The target is bacterial gamma-carboxymuconolactone decarboxylase: MIEFPFGDIYSRPDLGLRDREIATIAALTALGNAAPQLKVHIEAGLNVGLSRDEIVEIIMQMAVYAGFPAAVNGLFAAKEVFSAHDGRQGSGEAT

The starting design is a 70-residue minibinder: SLRRATDAFIDAVKQLVVHGEPSPRRSRALLRAAERNRDAILREYGTGNPRVRRTARGAMSMAELLVANR

Here is the predicted structure of the unmutated complex.
Amino acid sequence: MIEFPFGDIYSRPDLGLRDREIATIAALTALGNAAPQLKVHIEAGLNVGLSRDEIVEIIMQMAVYAGFPAAVNGLFAAKEVFSAHDGRQGSGEAT
Amino acid sequence: SLRRATDAFIDAVKQLVVHGEPSPRRSRALLRAAERNRDAILREYGTGNPRVRRTARGAMSMAELLVANR
């Protein structure tokens, strides 16, 4: 049973998708028990405009609130997503 | 200063996680930045507060785990 499908809550107008993904990444990092879902939302965060640097900032912030083990696991999840993106894209534009 | 050490640590984490292939150079840089961050935290706040000590040790532990799991 799912009380709030992603479409229902995420489509509400008072908070944009970018900010909702920030909140979701923070929550899943702090819970520390949902690495597959965390990776899904790191990917979604990239798709709605979060930078890789911003995603790392969100996760590092959770070291303050949920402790370093949760933040480390979040960084592992982010690294996996970023590495998969680099393999898919095949080109890195660095200036 | 603590601000400079924090910035350097976060930047080193980003270099390992976001910007690069794993390398011994990046691993050493992250470990050094974590040590400097730990030392800066302890210098700024002292060693008497258990939360301060935990935070300082946590940064070093994070760096070590990130390097080991590259």
């Amino acid at each position: 049973m799912i009380e709030f499908p992603f479409g229902d809550i995420y489509s509400r107008p008072d908070l944009g998708l970018r900010d909702r993904e920030i909140a979701t990444i923070a929550a899943l990092t702090a819970l520390g028990n949902a690495a597959p879902q965390l990776k899904v939302h790191i990917e979604a965060g990239l798709n709605v405009g979060l930078s890789r640097d911003e995603i790392v900032e969100i996760i590092m912030q959770m070291a303050v609130y949920a402790g370093f083990p949760a933040a480390v696991n979040g960084l592992f999840a982010a690294k996996e997503v970023f590495s998969a993106h680099d393999g898919r894209q095949g080109s890195g534009e660095a200036t | 200063s603590l601000r400079r050490a924090t910035d350097a640590f976060i930047d080193a984490v980003k270099q390992l996680v976001v910007h690069g292939e794993p390398s011994p150079r990046r691993s050493r840089a992250l470990l050094r930045a974590a040590e400097r961050n730990r030392d800066a935290i302890l210098r700024e706040y002292g060693t008497g507060n258990p939360r301060v000590r935990r935070t300082a040790r946590g940064a070093m532990s994070m760096a070590e785990l990130l390097v080991a799991n590259r």

The site is a helical surface where the target's hydrophobic Val56, Met60, Phe68, Val72, Leu75, Phe76 and Phe82 lie alongside its charged Arg52, Asp53, Glu57 and Lys79. The binder meets it with helices 1 and 3. All structures and outcomes here come from computed predictions of the interface, not from measurements. Each design is compared with the current lead, initially the starting sequence.

## Position 69

Q: What does N69S do at the end of the binder's helix 3?

A: Predicted binding is about the same. Serine keeps asparagine's contact with target Phe76 and adds a hydrogen bond to target Lys79. Such a bond may earn little when water can satisfy both partners, and the substitution is not kept.

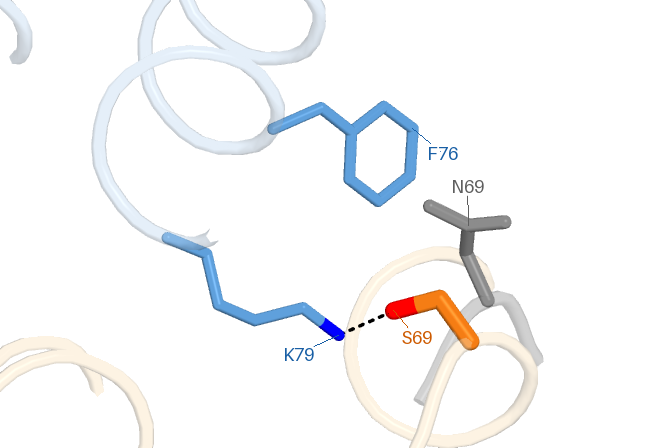
N69S beside target Phe76 and Lys79, with the old side chain gray, the new one orange and target residues blue. In every panel, a dashed line is a polar contact in that particular model; the discussion ignores those that don't recur across predictions.

## Position 14

Q: How does K14N, in helix 1, fare?

A: This design is predicted to bind worse. Binder Lys14 lies against target Asp53, Val56 and Glu57, forming a salt bridge with the glutamate. The variant cannot be placed reliably, but a short, neutral asparagine presumably lacks the reach and charge that suit this acidic patch.

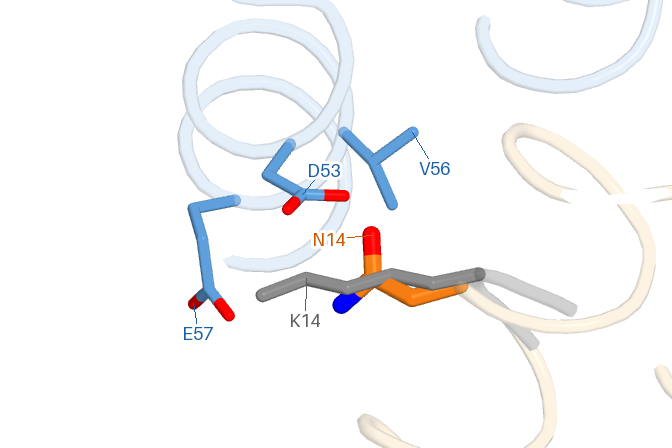
K14N with target Asp53, Val56 and Glu57.

## Position 9

Q: And F9P, in the same helix?

A: Binding is predicted to be worse. Binder Phe9 rests on target Met60, whereas the proline design has no dependable pose. Proline removes the aromatic ring and tends to disrupt helices, so either effect could be responsible.

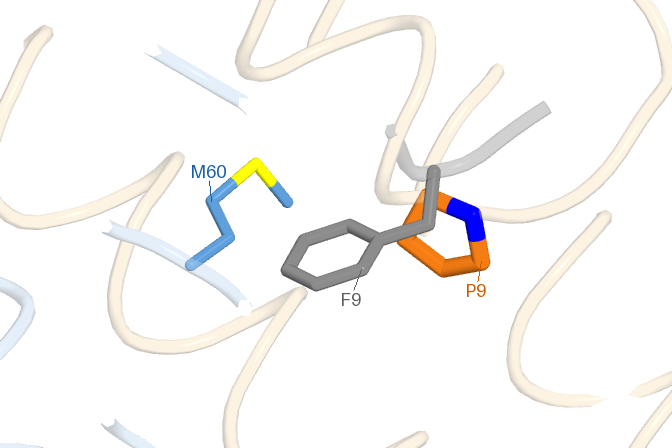
F9P beside target Met60.

## Position 18

Q: V18T puts a hydroxyl in place of a methyl in helix 1. What follows?

A: The prediction hardly moves, and the starting design remains the current lead. Threonine preserves valine's contact with target Arg52 and adds Phe82, while binder Val17 picks up target Leu75. The similar shapes of threonine and valine probably explain the tolerance.

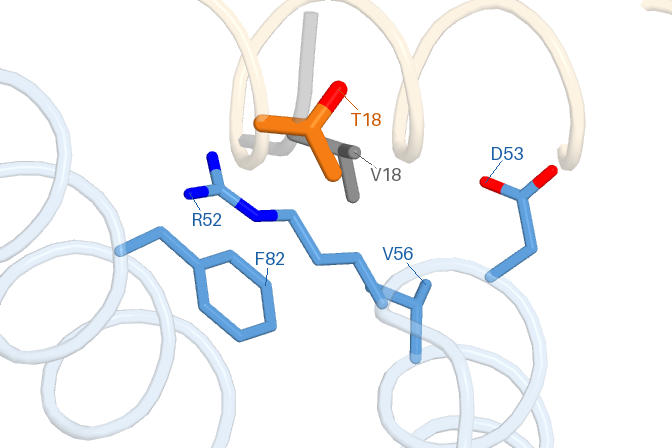
V18T among target Arg52, Asp53, Val56 and Phe82.

## Position 59

Q: What comes of adding two methyl groups in helix 3 with A59V?

A: The design is predicted to bind far better and becomes the current lead. Alanine only grazes target Phe68, but valine packs against it, and binder Val17 also gains target Leu75. Valine likely fills a gap beside the aromatic ring, shielding hydrophobic surface from water.

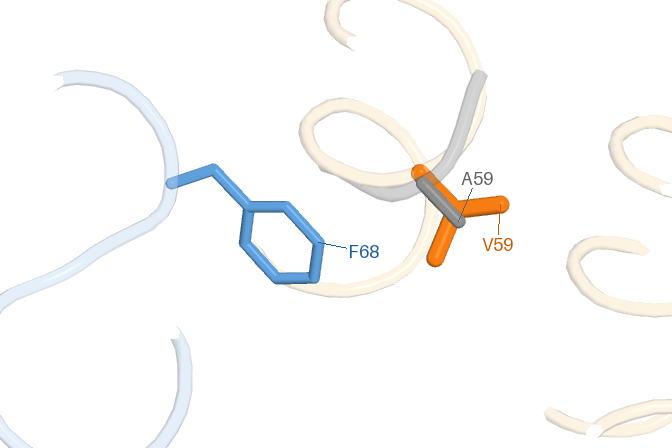
A59V beside target Phe68.

## Glutamate at 59

Q: How does the same position respond to V59E?

A: Predicted binding is far worse, so valine stays. No trustworthy pose emerges to show what replaces its contact with target Phe68. A plausible cause is the cost of stripping water from a carboxylate beside a nonpolar ring.

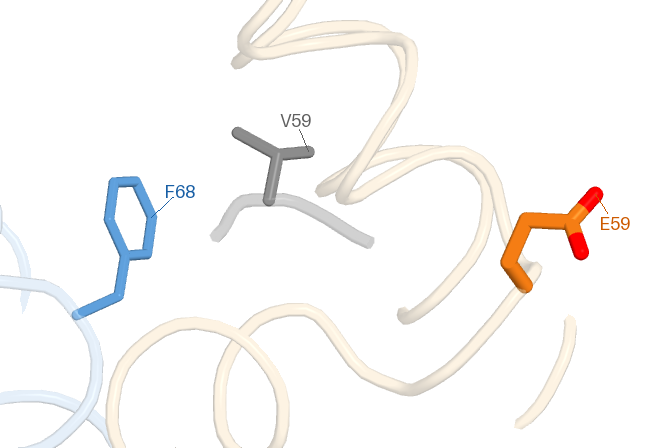
V59E laid onto the earlier design's pose, with target Phe68.

## Positions 9, 59 and 62

Q: What happens when F9I in helix 1 joins V59K and M62E in helix 3?

A: Together they are predicted to bind far worse, with no reliable placement. In the current lead, Phe9 meets target Met60, Val59 meets Phe68, and Met62 nestles among the target's Met60, Phe68, Ala71, Val72 and Leu75. Two charges facing this oily surface are the likely problem, though the design isolates no single substitution.

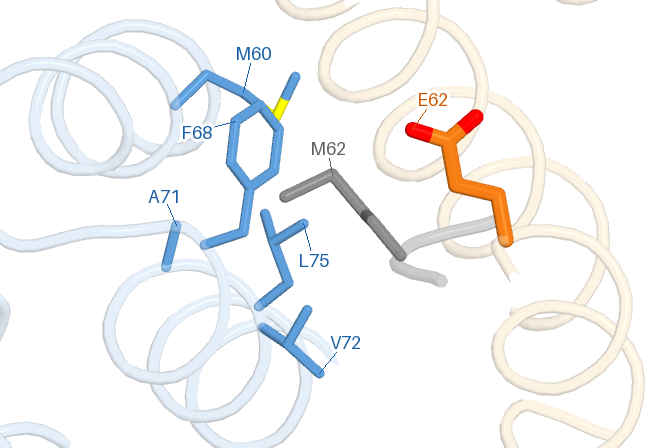
M62E laid onto the earlier design's pose, with target Met60, Phe68, Ala71, Val72 and Leu75.

## Position 55

Q: What is the effect of T55V in helix 3?

A: Predicted binding is essentially level, and threonine stays. Both side chains touch target Phe68, suggesting that threonine already supplies enough surface. Elsewhere, binder Arg70 comes near the similarly charged target Lys79, which could offset a small benefit.

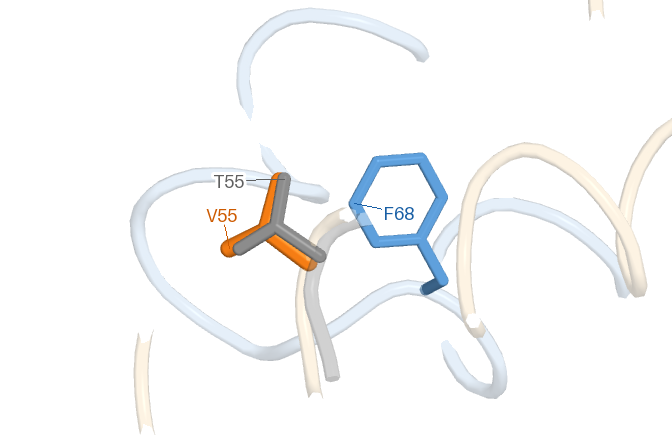
T55V beside target Phe68.

## Methionine at 59

Q: Where does V59M rank?

A: It is predicted to bind worse than the current lead. Methionine still contacts target Phe68, so contacts alone do not explain the drop. Compact valine may fit more snugly than a long chain that must give up flexibility to bind.

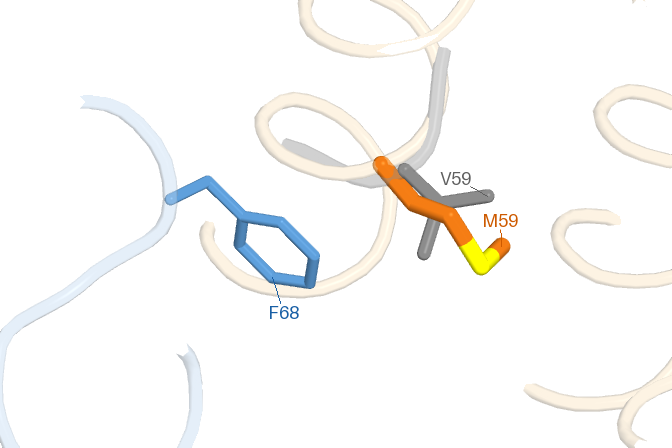
V59M beside target Phe68.

## Positions 59, 65 and 66

Q: What do V59R, L65V and L66M do together along helix 3?

A: Far worse binding is predicted. In the current lead, Val59 covers target Phe68, Leu65 covers Val72, and Leu66 covers Leu75 and Phe76; the variant's arrangement is uncertain. Arginine fits the pattern of poor results with a charge at 59, but the two leucine substitutions may contribute.

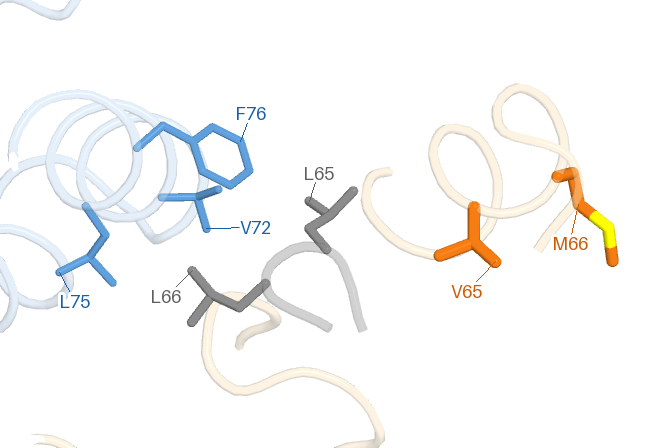
L66M and L65V laid onto the earlier design's pose, with target Val72, Leu75 and Phe76.

## Position 17

Q: V17M lengthens a side chain in helix 1. How does it compare?

A: Predicted binding is much the same, so valine is retained. Methionine keeps target Val56, Leu75, Lys79 and Phe82 and adds Ala78. Binder His19 gains a hydrogen bond to target Asp53, and binder Asn69 a backbone hydrogen bond with target Lys79, but binder Val13 loses target Leu75. Extra contacts need not add up to a gain.

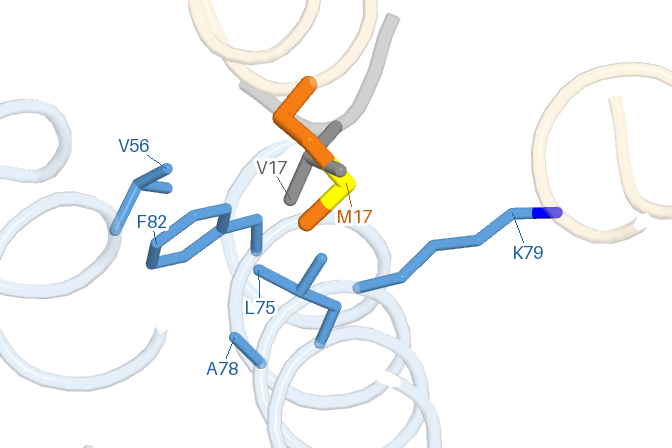
V17M among target Val56, Leu75, Ala78, Lys79 and Phe82.

## Position 20

Q: What about G20T, in the loop after helix 1?

A: This design is predicted to bind better and takes over as the current lead, carrying A59V with it. Glycine only brushes target Lys79. Threonine sits against target Phe82 and Ser83 and hydrogen-bonds to Asp86, while binder Val18 gains target Asp53. Its methyl and hydroxyl appear to suit this partly polar edge.

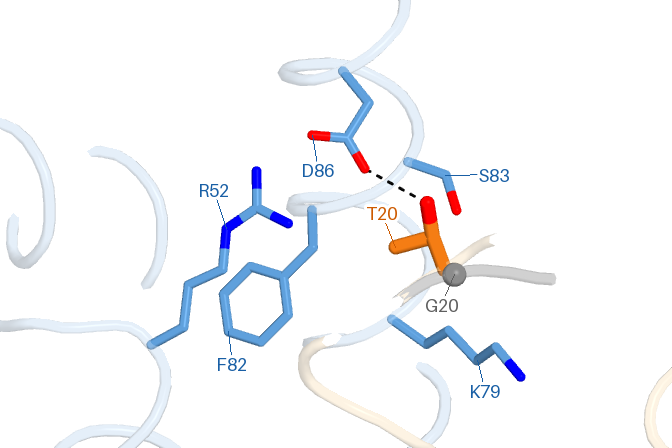
G20T with target Arg52, Lys79, Phe82, Ser83 and Asp86.

## Leucine at 18

Q: V18L adds a single carbon near the end of helix 1. What is the result?

A: The design is predicted to bind far worse. Leucine still touches target Arg52 and Asp53 and adds Phe82, but the backbone hydrogen bond with Arg52 disappears. Binder Val13 and Met62 both lose target Leu75, and Met62 also loses Ala71. Since valine-shaped threonine is tolerated in an earlier design, leucine's longer reach may be shifting the binder off its central contacts.

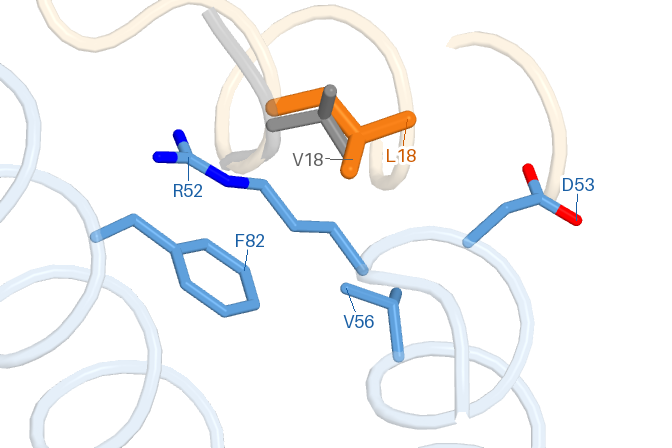
V18L among target Arg52, Asp53, Val56 and Phe82.

## Positions 9, 10 and 16

Q: How does helix 1 take F9W, I10G and L16R?

A: The combination is predicted to bind worse. Binder position 9 trades target Met60 for Phe68. Ile10 skims target Glu57 and Met60, and glycine skims only Met60. Arg16 brings positive charge near target Lys79, which leucine scarcely reaches. Binder Arg70 gains a backbone hydrogen bond with that lysine, but Val13 loses target Leu75 and Met62 loses target Met60. Repulsion, lost packing and a helix loosened by glycine could each play a part.

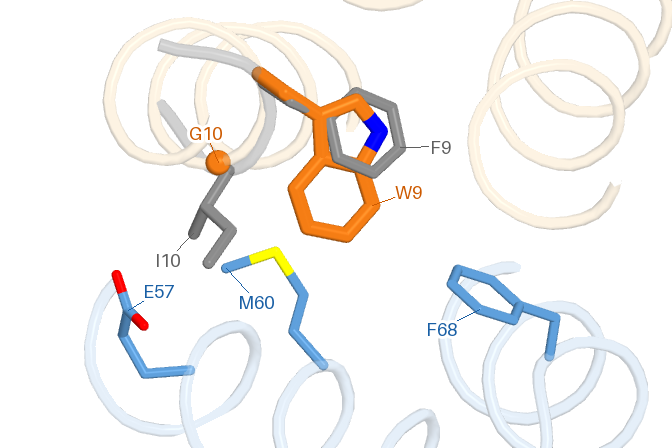
F9W and I10G with target Glu57, Met60 and Phe68.

## Position 65

Q: What does an aromatic ring do in helix 3, through L65F?

A: Predicted binding gets worse. Leucine contacts target Val72, while phenylalanine reaches both Val72 and Phe76, so the contacts offer no clear explanation. The rigid ring may simply fit less comfortably.

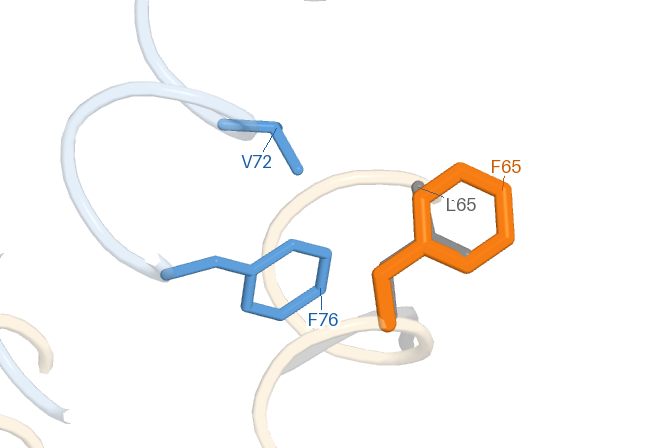
L65F beside target Val72 and Phe76.

## Positions 10, 45 and 70

Q: What follows from I10W in helix 1, Y45A in helix 2 and R70N at the binder's tail?

A: Better binding is predicted, and all three pass into the current lead. Where isoleucine makes only glancing contact, Trp10 lies against target Met60, Ala63 and Phe68. Asn70 hydrogen-bonds to target Lys79, whereas arginine has no lasting contact, and position 45 has none before or after. In exchange, binder Val13, Val18 and Met62 lose target Leu75, Asp53 and Met60, respectively. The broad ring and the neutral tail residue may both help, but their effects cannot be separated.

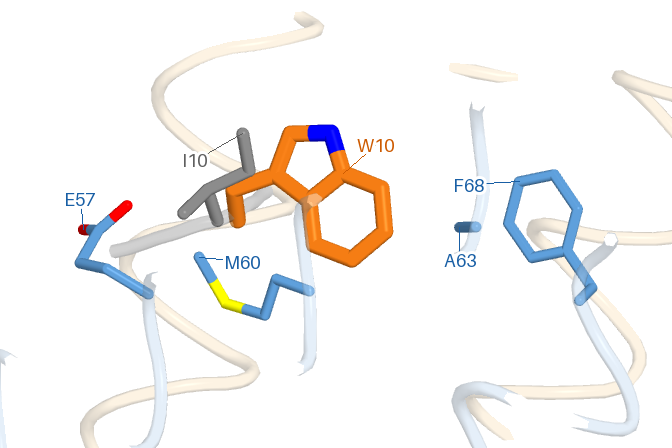
I10W with target Glu57, Met60, Ala63 and Phe68.

## What the target asks of a binder

The best design overall carries I10W, G20T, Y45A, A59V and R70N, and is predicted to bind far better than the start: SLRRATDAFWDAVKQLVVHTEPSPRRSRALLRAAERNRDAILREAGTGNPRVRRTARGVMSMAELLVANN

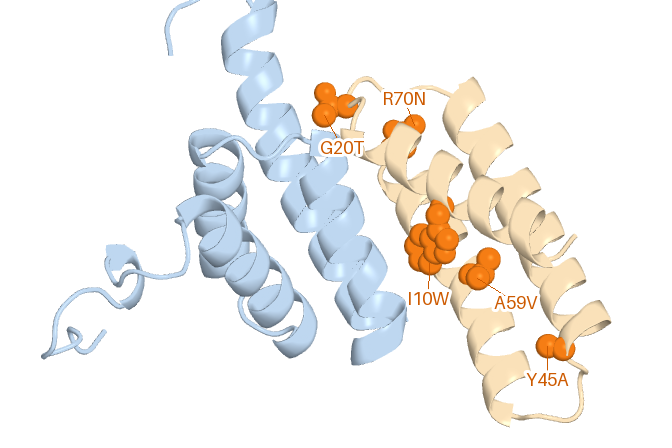
The whole final complex, with the target pale blue, the binder pale orange and side chains that differ from the start as orange spheres.

The predictions favor closely fitted hydrophobic side chains across the middle of the site. The clearest case is valine at binder position 59, which outranks alanine, methionine and glutamate beside target Phe68. Binder Met62, Leu65 and Leu66 continue that surface toward target Phe76, while Val13 covers target Met60 and Val17 reaches Val56, Leu75 and Phe82. Binder Trp10 adds broad coverage, though its support comes only from a combined design.

Around the edges, they favor binder Lys14 opposite target Glu57, a small beta-branched residue at 18 beside target Arg52, and threonine at 20 within reach of target Asp86. Binder positions 17, 55 and 69 tolerate the alternatives tried.

They argue against charge facing the hydrophobic center, proline within helix 1, and extra bulk in the form of leucine at 18, methionine at 59 or phenylalanine at 65. On this surface, the fit of a side chain appears to matter more than how many residues it touches.